Scientist: The target is a filamentous hemagglutinin N-terminal domain-containing protein from Pseudomonas: GSGLSHNKFSDYNVGQQGVILNNATGRTQETQLGGIILGNPNLGGRAANVILNEVNGGSPSQLKGYTEVAGQSAHVIVANPYGVSCNGCGFINTPKATLTTGKPVVRV

The starting antibody Fv, numbered sequentially along each chain, is: VH: EVQLVQSGAEVKKPGSSVKVSCKASGYTFTKYFMHWVRQAPGQGLEWIGEILPAYGVTKYNQKFKDRATLTVDKSTSTAYMELSSLRSEDTAVYYCARAGPPRNFRYMAVWGQGTLVTVSS VL: DIQMTQSPSSVSASVGDRVTITCKASQSISDNLAWYQQKPGKSPKLLIYKVGNLQSGVPSRFSDSGSGTDFTLTISSLQPEDFATYFCQQAEERPLTFGGGTKVEIK

Predicted starting complex, target first:
């Protein structure tokens, strides 16, 4: 399988309350930011290794709080050609976070 | 019972460093943010920063960047706050405080007894 | 940084009185506000978080209200054990910041 969760947004921002990226395959998942949540039914039982958040709406992304990966740890990518700023951002349960203005090229 | 027990009072000279410990018990240490807050004599409260023990993720009040370091030892359920380049205005009671449950991690639900740090020449 | 301004700085009241303490934020914090009680020589104690949420074990005579920039803490019937200093704290953005405190003295 691909192991890629590819999300496309017109706007992508993270406020002070934080954001949870749901990579949980179980019925429920414990999280640091939001407590117990329901697992992500769209995963089909397989968690992603990479979560790509591609932003194309013409506004820069403002990351002002924590981003948490719920469930299996995954590499988080925020790609916005209009810019990504980290003003007090942070990442929970991710081996790597990539903030880029490059346009992603997905192969496979 | 949830408890946070801090190390004892310290007297320091300007320019030195202090490391305050905070031993947690009665709950799962890795599931809650730990905050550090100080209070100068007769003054209000000032947030120093926070740490998430499970991952070591930290954020600091900009006022203390480059001088404050928050760490944990998960094996002993102990949090630490180190403050370097001490000045007389750093004289204060230093508190550790465990956050509320998830969704409420920015509120300080359980407090340690406080550690007086006195900086004088 | 979001500045929190409390008033009054102190209040003197009798047992049974209704006491109201105000807290004003320099910018909107929605309902992301908490109240703490601190008795002399003791650490602070959380009373209410995220406006309206009473911490476990806190008497129902404590309540708060507000949204945006203006907030109040009310003690509906002051008891002798309520002699303390009260602090508000905003949780809208980092750094987390506190009001200057209000000392409640019992006559």

Colleague: Every structure and binding outcome here comes from computation rather than experiment.

Scientist: Does heavy F33→L + heavy L52→F + light E93→Q make a better or a worse binder?

Colleague: A far worse one, by prediction, so the start remains our reference. Originally, heavy F33 rests against target Y66, heavy L52 against target Q32 and I92, and light E93 against target Q16. The new design has no reliable placement, so contacts cannot explain the loss.

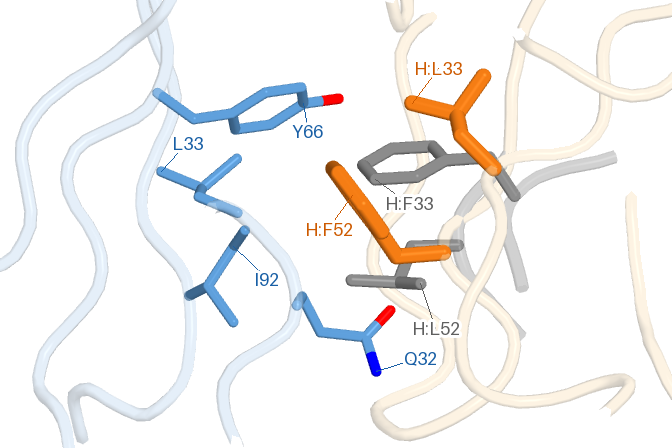
Heavy L52→F + heavy F33→L near target Q32, L33, Y66 and I92, with old side chains gray, new ones orange and target residues blue. Each close-up shows one of several predicted models, with close polar atoms joined by dashes; a bond that most other predictions lack is treated as absent in the text.

Scientist: Does heavy R103→L damage the interface?

Colleague: No, predicted binding holds, and the reference stays. Leucine still touches target G34, but the hydrogen bonds to the backbone of target L33 and G34 go, as does heavy R106's contact with target Q17. Arginine seems dispensable at heavy 103.

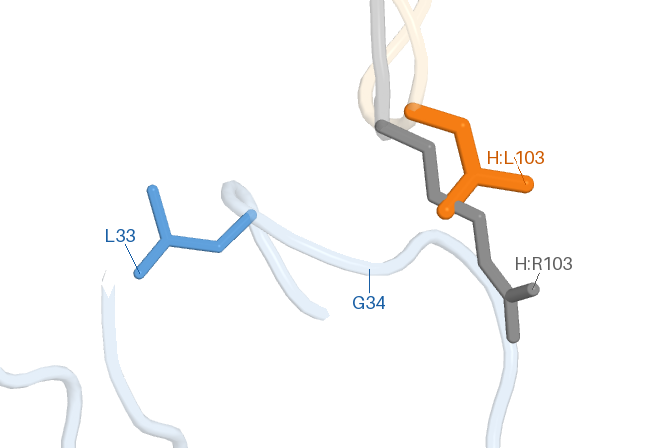
Heavy R103→L beside target L33 and G34.

Scientist: Is binding lower or higher after heavy Y55→L + heavy R106→L + light R94→L?

Colleague: Lower, as modelled. In the reference, heavy Y55 lies against target Q32, I92 and N93, heavy R106 meets target Q17, and light R94 hydrogen-bonds to target Q16. The new arrangement is too uncertain to interpret.

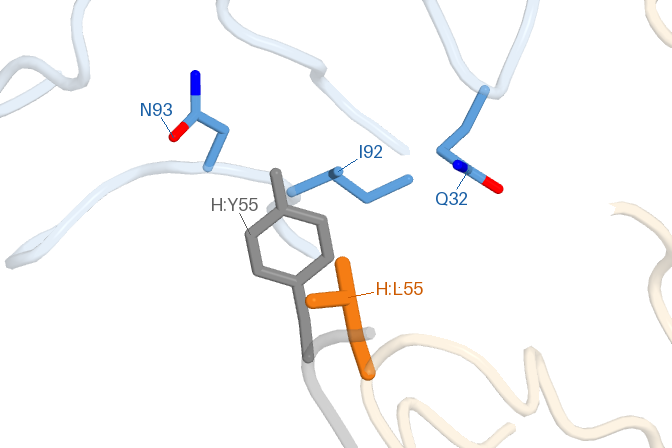
Heavy Y55→L with target Q32, I92 and N93.

Scientist: Is the binder better or worse with heavy K59→Q + heavy R103→Q + heavy R106→L?

Colleague: Far better in the predictions, and this becomes the reference. Heavy Q59 keeps contact with target Y66 and G88 and a hydrogen bond to the C89 backbone, dropping the one to G88. Heavy Q103 keeps its backbone bond to target L33 but loses the bond to G34. Heavy L106 touches target Q16 instead of Q17, while light E93 and R94 loosen from target Q16. Each edit removes a positive charge, which may suit these uncharged target residues.

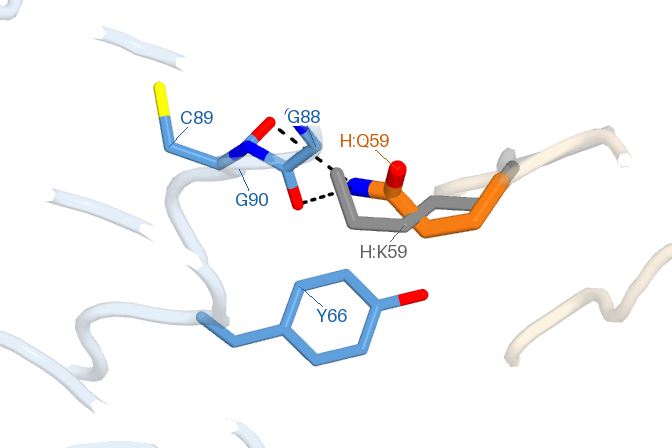
Heavy K59→Q among target Y66, G88, C89 and G90.

Scientist: Does light R94→P harm this new interface?

Colleague: Yes, predicted binding suffers greatly. Arginine only grazes target Q16, K64, G65 and Y66, whereas proline settles against Q16, so contacts don't explain it. Proline may constrain the light CDR3 loop unfavorably.

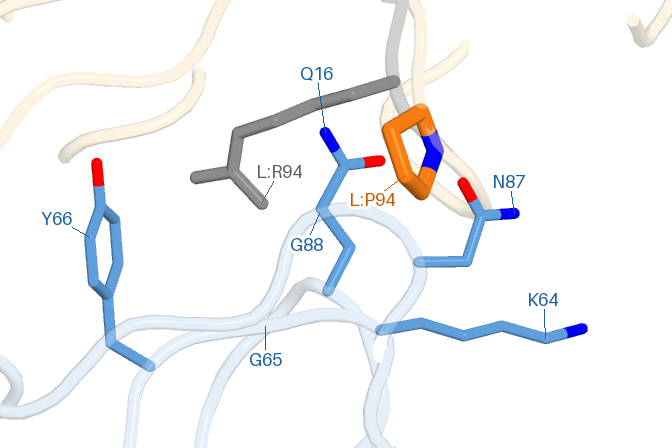
Light R94→P near target Q16, K64, G65 and Y66.

Scientist: Does binding fall or rise with heavy Q59→K + heavy A99→G + heavy F105→P?

Colleague: It is predicted to fall sharply. Lysine at heavy 59 loses target Y66, and heavy 99 has no stable contact either way. Proline gives up heavy F105's packing against target Q17, L33 and Y66, and heavy Q103's backbone bond disappears. Gains elsewhere, including a salt bridge from light E92 to target K64, apparently cannot compensate.

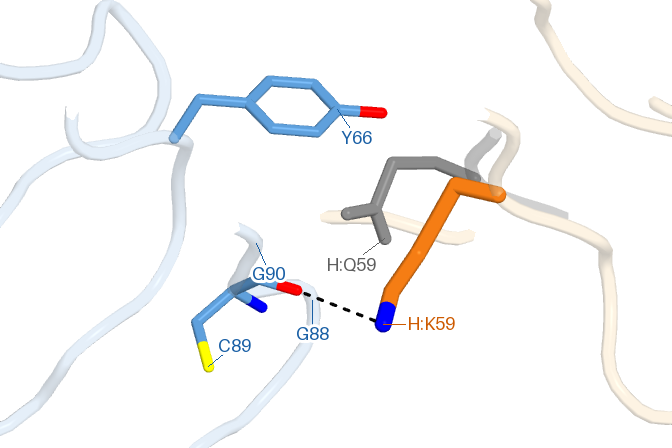
Heavy Q59→K beside target Y66, G88 and C89.

Scientist: Would heavy Y55→L + heavy F105→G + light R94→D give a better or a worse binder?

Colleague: Much worse, as computed. The antibody sits differently: heavy L55 meets target I37 and L38, the heavy G105 backbone bonds to target R27, and light D94 has no lasting contact. Losing both aromatic rings may unseat it, though no edit is isolated.

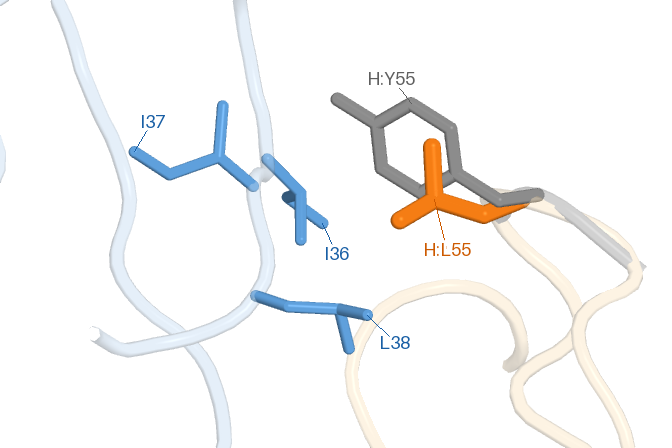
Heavy Y55→L near target I36, I37 and L38, with the old binder laid onto the new pose.

Scientist: Does heavy Q59→K alone damage the interface?

Colleague: Yes, binding is expected to suffer. Lysine regains the hydrogen bond to target G88's backbone but loses packing there, while light E93 and R94 re-engage target Q16. Neutral glutamine may be cheaper to bury, and extra hydrogen bonds guarantee nothing.

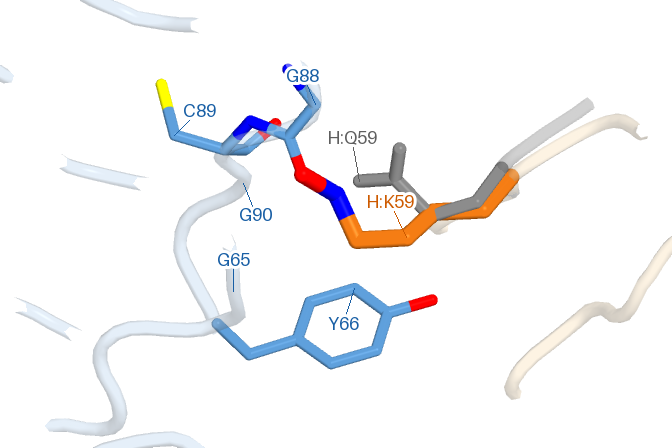
Heavy Q59→K with target G65, Y66, G88 and C89.

Scientist: Is binding lower or higher after light E92→Y + light E93→N + light R94→H?

Colleague: Lower, by prediction. Light 92 and 93 only skim the target before and after. Light H94 packs and hydrogen-bonds with target Q16, and light N32 gains a bond to target Q17, so the contacts leave the decline unexplained.

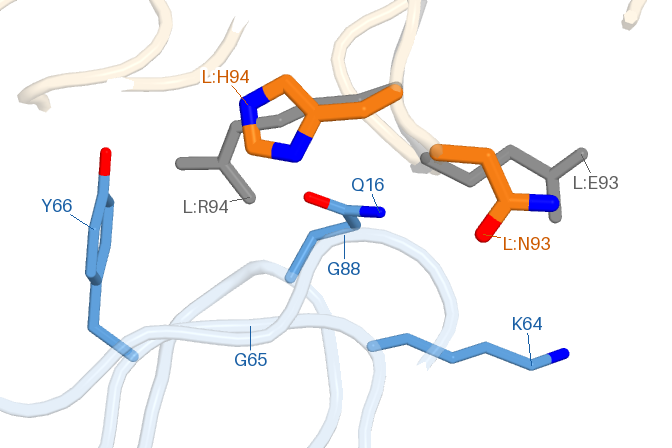
Light R94→H + light E93→N near target Q16, K64 and Y66.

Scientist: Do we get a better or a worse binder from heavy T30→Y + heavy Y55→T + light E93→D?

Colleague: A far worse one, as modelled. Heavy 30 still just brushes target Q32, and light D93 gains a hydrogen bond to target Q16. Heavy T55 scarcely reaches target I92, where tyrosine covers Q32, I92 and N93. That lost coverage plausibly contributes.

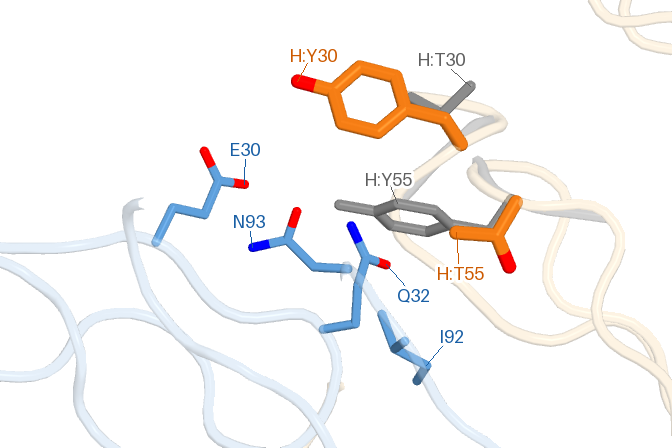
Heavy Y55→T + heavy T30→Y beside target E30, Q32, I92 and N93.

Scientist: Does the interface suffer from heavy Y55→F + heavy L106→G + light R94→L?

Colleague: Yes, predicted binding suffers badly. The edits remove heavy Y55's hydroxyl, the heavy L106 side chain that meets target Q16, and light R94's charge. No dependable structure emerges to show the consequences.

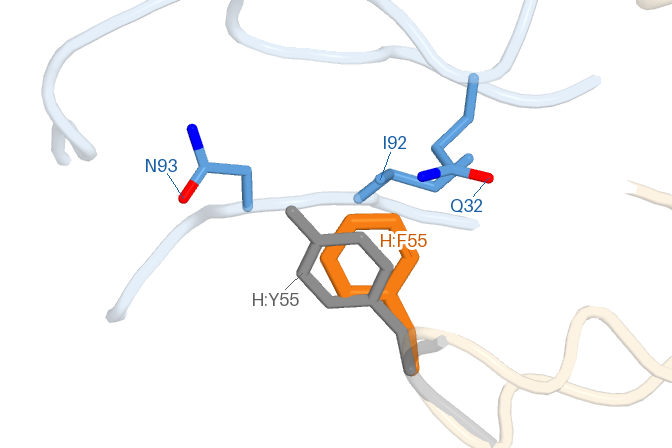
Heavy Y55→F near target Q32, I92 and N93, with the variant laid onto the earlier design's pose.

Scientist: Is binding weaker or stronger with only light R94→L?

Colleague: Far weaker, as computed. Like proline, leucine replaces glancing contacts with packing against target Q16. Arginine's charge or long polar reach may matter in ways the contacts don't reveal.

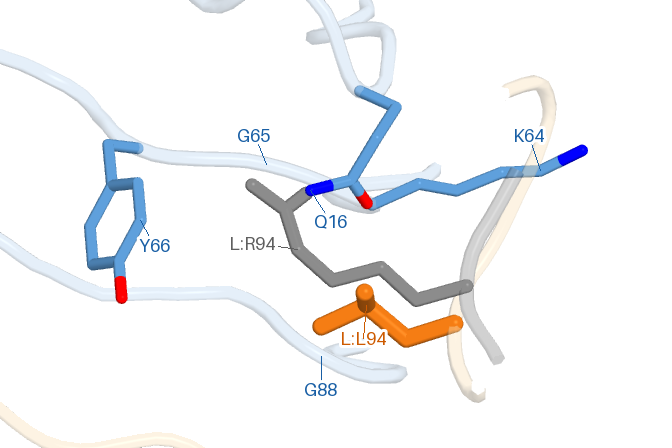
Light R94→L among target Q16, K64, G65 and Y66.

Scientist: Does heavy Y55→D make the binder better or worse?

Colleague: Worse, in the predictions. Aspartate hydrogen-bonds to target N93's backbone but surrenders the ring's packing against Q32, I92 and N93. A short, charged side chain probably covers the hydrophobic target I92 poorly.

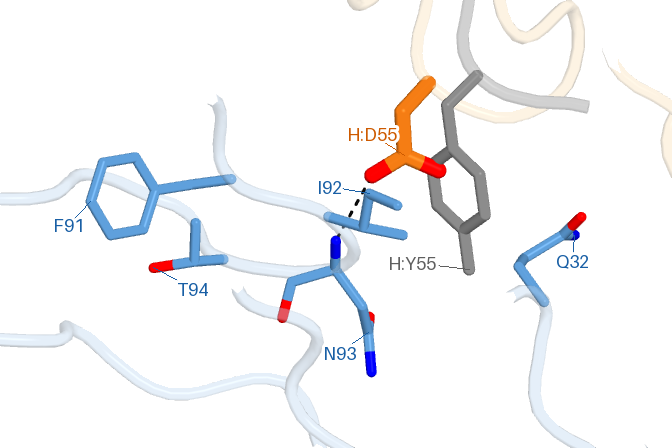
Heavy Y55→D with target Q32, I92 and N93.

Scientist: Would heavy Y55→F + heavy Q59→K + heavy F105→A damage the interface?

Colleague: Yes, modelled binding drops steeply. Heavy F55 retains tyrosine's contacts, and heavy K59 still bonds to target C89. Heavy A105, however, no longer reaches target Q17, L33 or Y66, and heavy Q103 loses its backbone bond. Lysine is already unfavorable alone, and the missing ring may add to that.

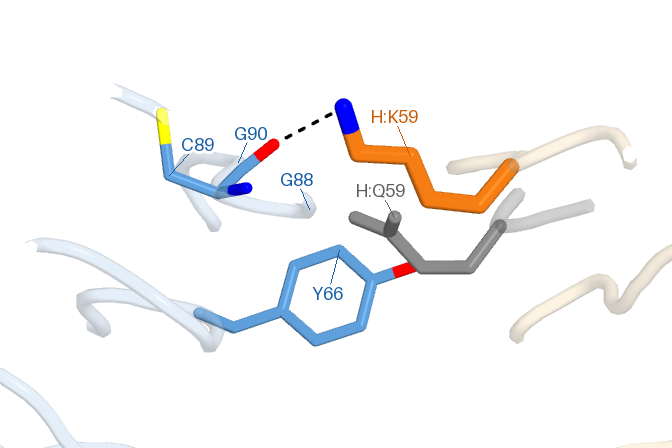
Heavy Q59→K near target Y66, G88, C89 and G90.

Scientist: Is binding lower or higher after heavy F33→Y + heavy P102→A + light N32→D?

Colleague: Much lower, by prediction. In the reference, heavy F33 contacts target L33 and Y66, heavy P102 lies against target G34 and G35, and light N32 grazes target Q16. Proline may fit well against those glycines, but without a trustworthy new placement the cause stays open.

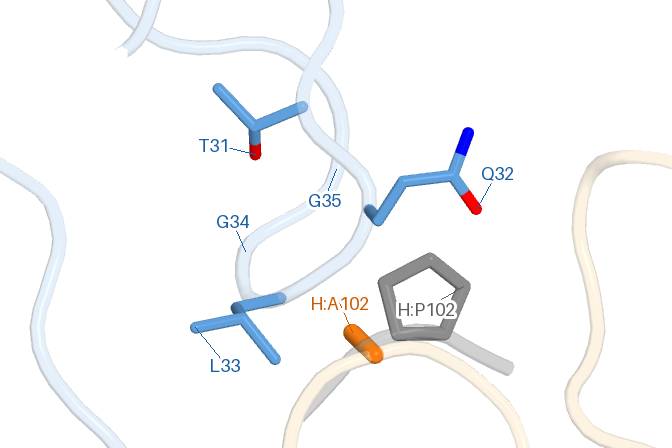
Heavy P102→A beside target L33, G34 and G35.

Scientist: Is the binder better or worse with heavy F105→A alone?

Colleague: Worse, as modelled. The ring's contacts with target Q17, L33 and Y66 vanish. Heavy P102 trades target G35 for L33, and heavy Q103 again loses its backbone bond. The ring seems both to cover hydrophobic surface and to position the heavy CDR3 loop.

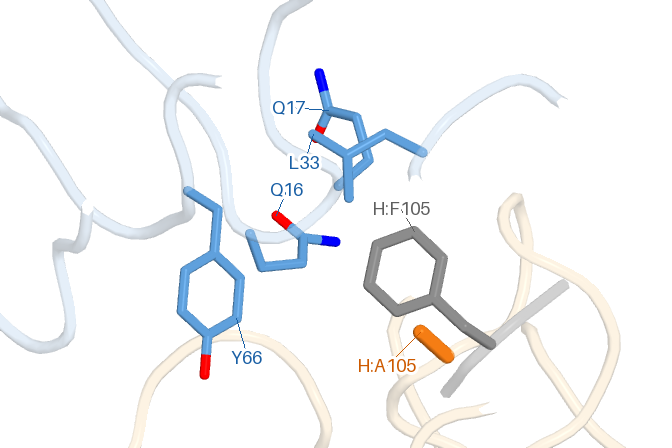
Heavy F105→A among target Q16, Q17, L33 and Y66.

Scientist: Does heavy L52→Y harm the interface?

Colleague: Yes, predicted binding suffers severely. Leucine touches target Q32 and I92. Tyrosine adds a hydrogen bond to target Q32 but leaves I92, and heavy Y55 loses its own contact with target Q32. The larger ring probably crowds this spot.

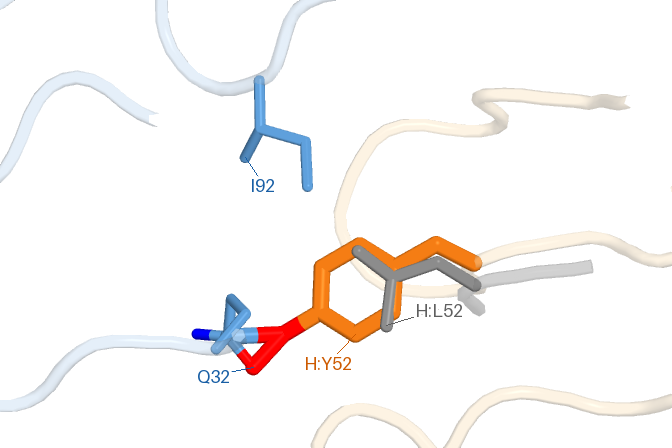
Heavy L52→Y beside target Q32 and I92.

Scientist: Is binding lower or higher after heavy L52→I?

Colleague: Higher, by prediction, making this the reference. Isoleucine keeps target Q32 and I92 and also reaches Y66. The heavy T30 backbone gains a hydrogen bond to target Q32, although heavy F33 loses target L33. Different branching at the same size seems to fit better.

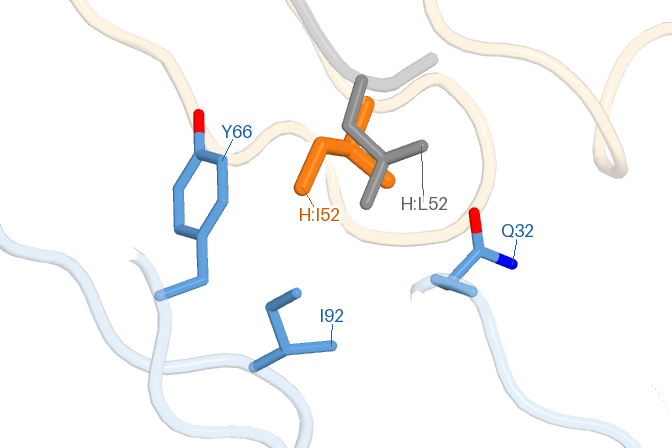
Heavy L52→I with target Q32, Y66 and I92.

Scientist: Which design is best overall?

Colleague: The one carrying heavy L52→I + heavy K59→Q + heavy R103→Q + heavy R106→L. Its interface is confidently modelled, and it is predicted to bind far better than the start: VH: EVQLVQSGAEVKKPGSSVKVSCKASGYTFTKYFMHWVRQAPGQGLEWIGEIIPAYGVTQYNQKFKDRATLTVDKSTSTAYMELSSLRSEDTAVYYCARAGPPQNFLYMAVWGQGTLVTVSS VL: DIQMTQSPSSVSASVGDRVTITCKASQSISDNLAWYQQKPGKSPKLLIYKVGNLQSGVPSRFSDSGSGTDFTLTISSLQPEDFATYFCQQAEERPLTFGGGTKVEIK

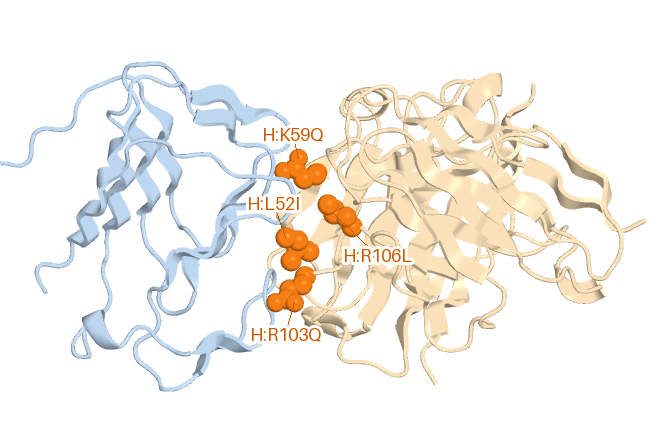
The whole final complex, with the target pale blue, the binder pale orange and side chains that differ from the start as orange spheres.

Scientist: What does this target want from a binder?

Colleague: The predictions favor close heavy-chain packing around target Q32, L33, Y66 and I92. That means compact, hydrophobic isoleucine at heavy 52, aromatic rings at heavy 55 and 105, and neutral glutamine over lysine at heavy 59. Heavy Q103 and L106 belong to the favored combination, though neither is tested alone.

Around them, heavy F33, E50 and V57 meet target Y66, heavy P102 rests on target G34 and G35, and heavy K31 forms a salt bridge with target E30, but their separate importance is unknown. The predictions also favor keeping light R94, despite its faint contacts. They argue against a bulky ring at heavy 52, shrinking heavy 55 or 105, and trading packing for an extra hydrogen bond.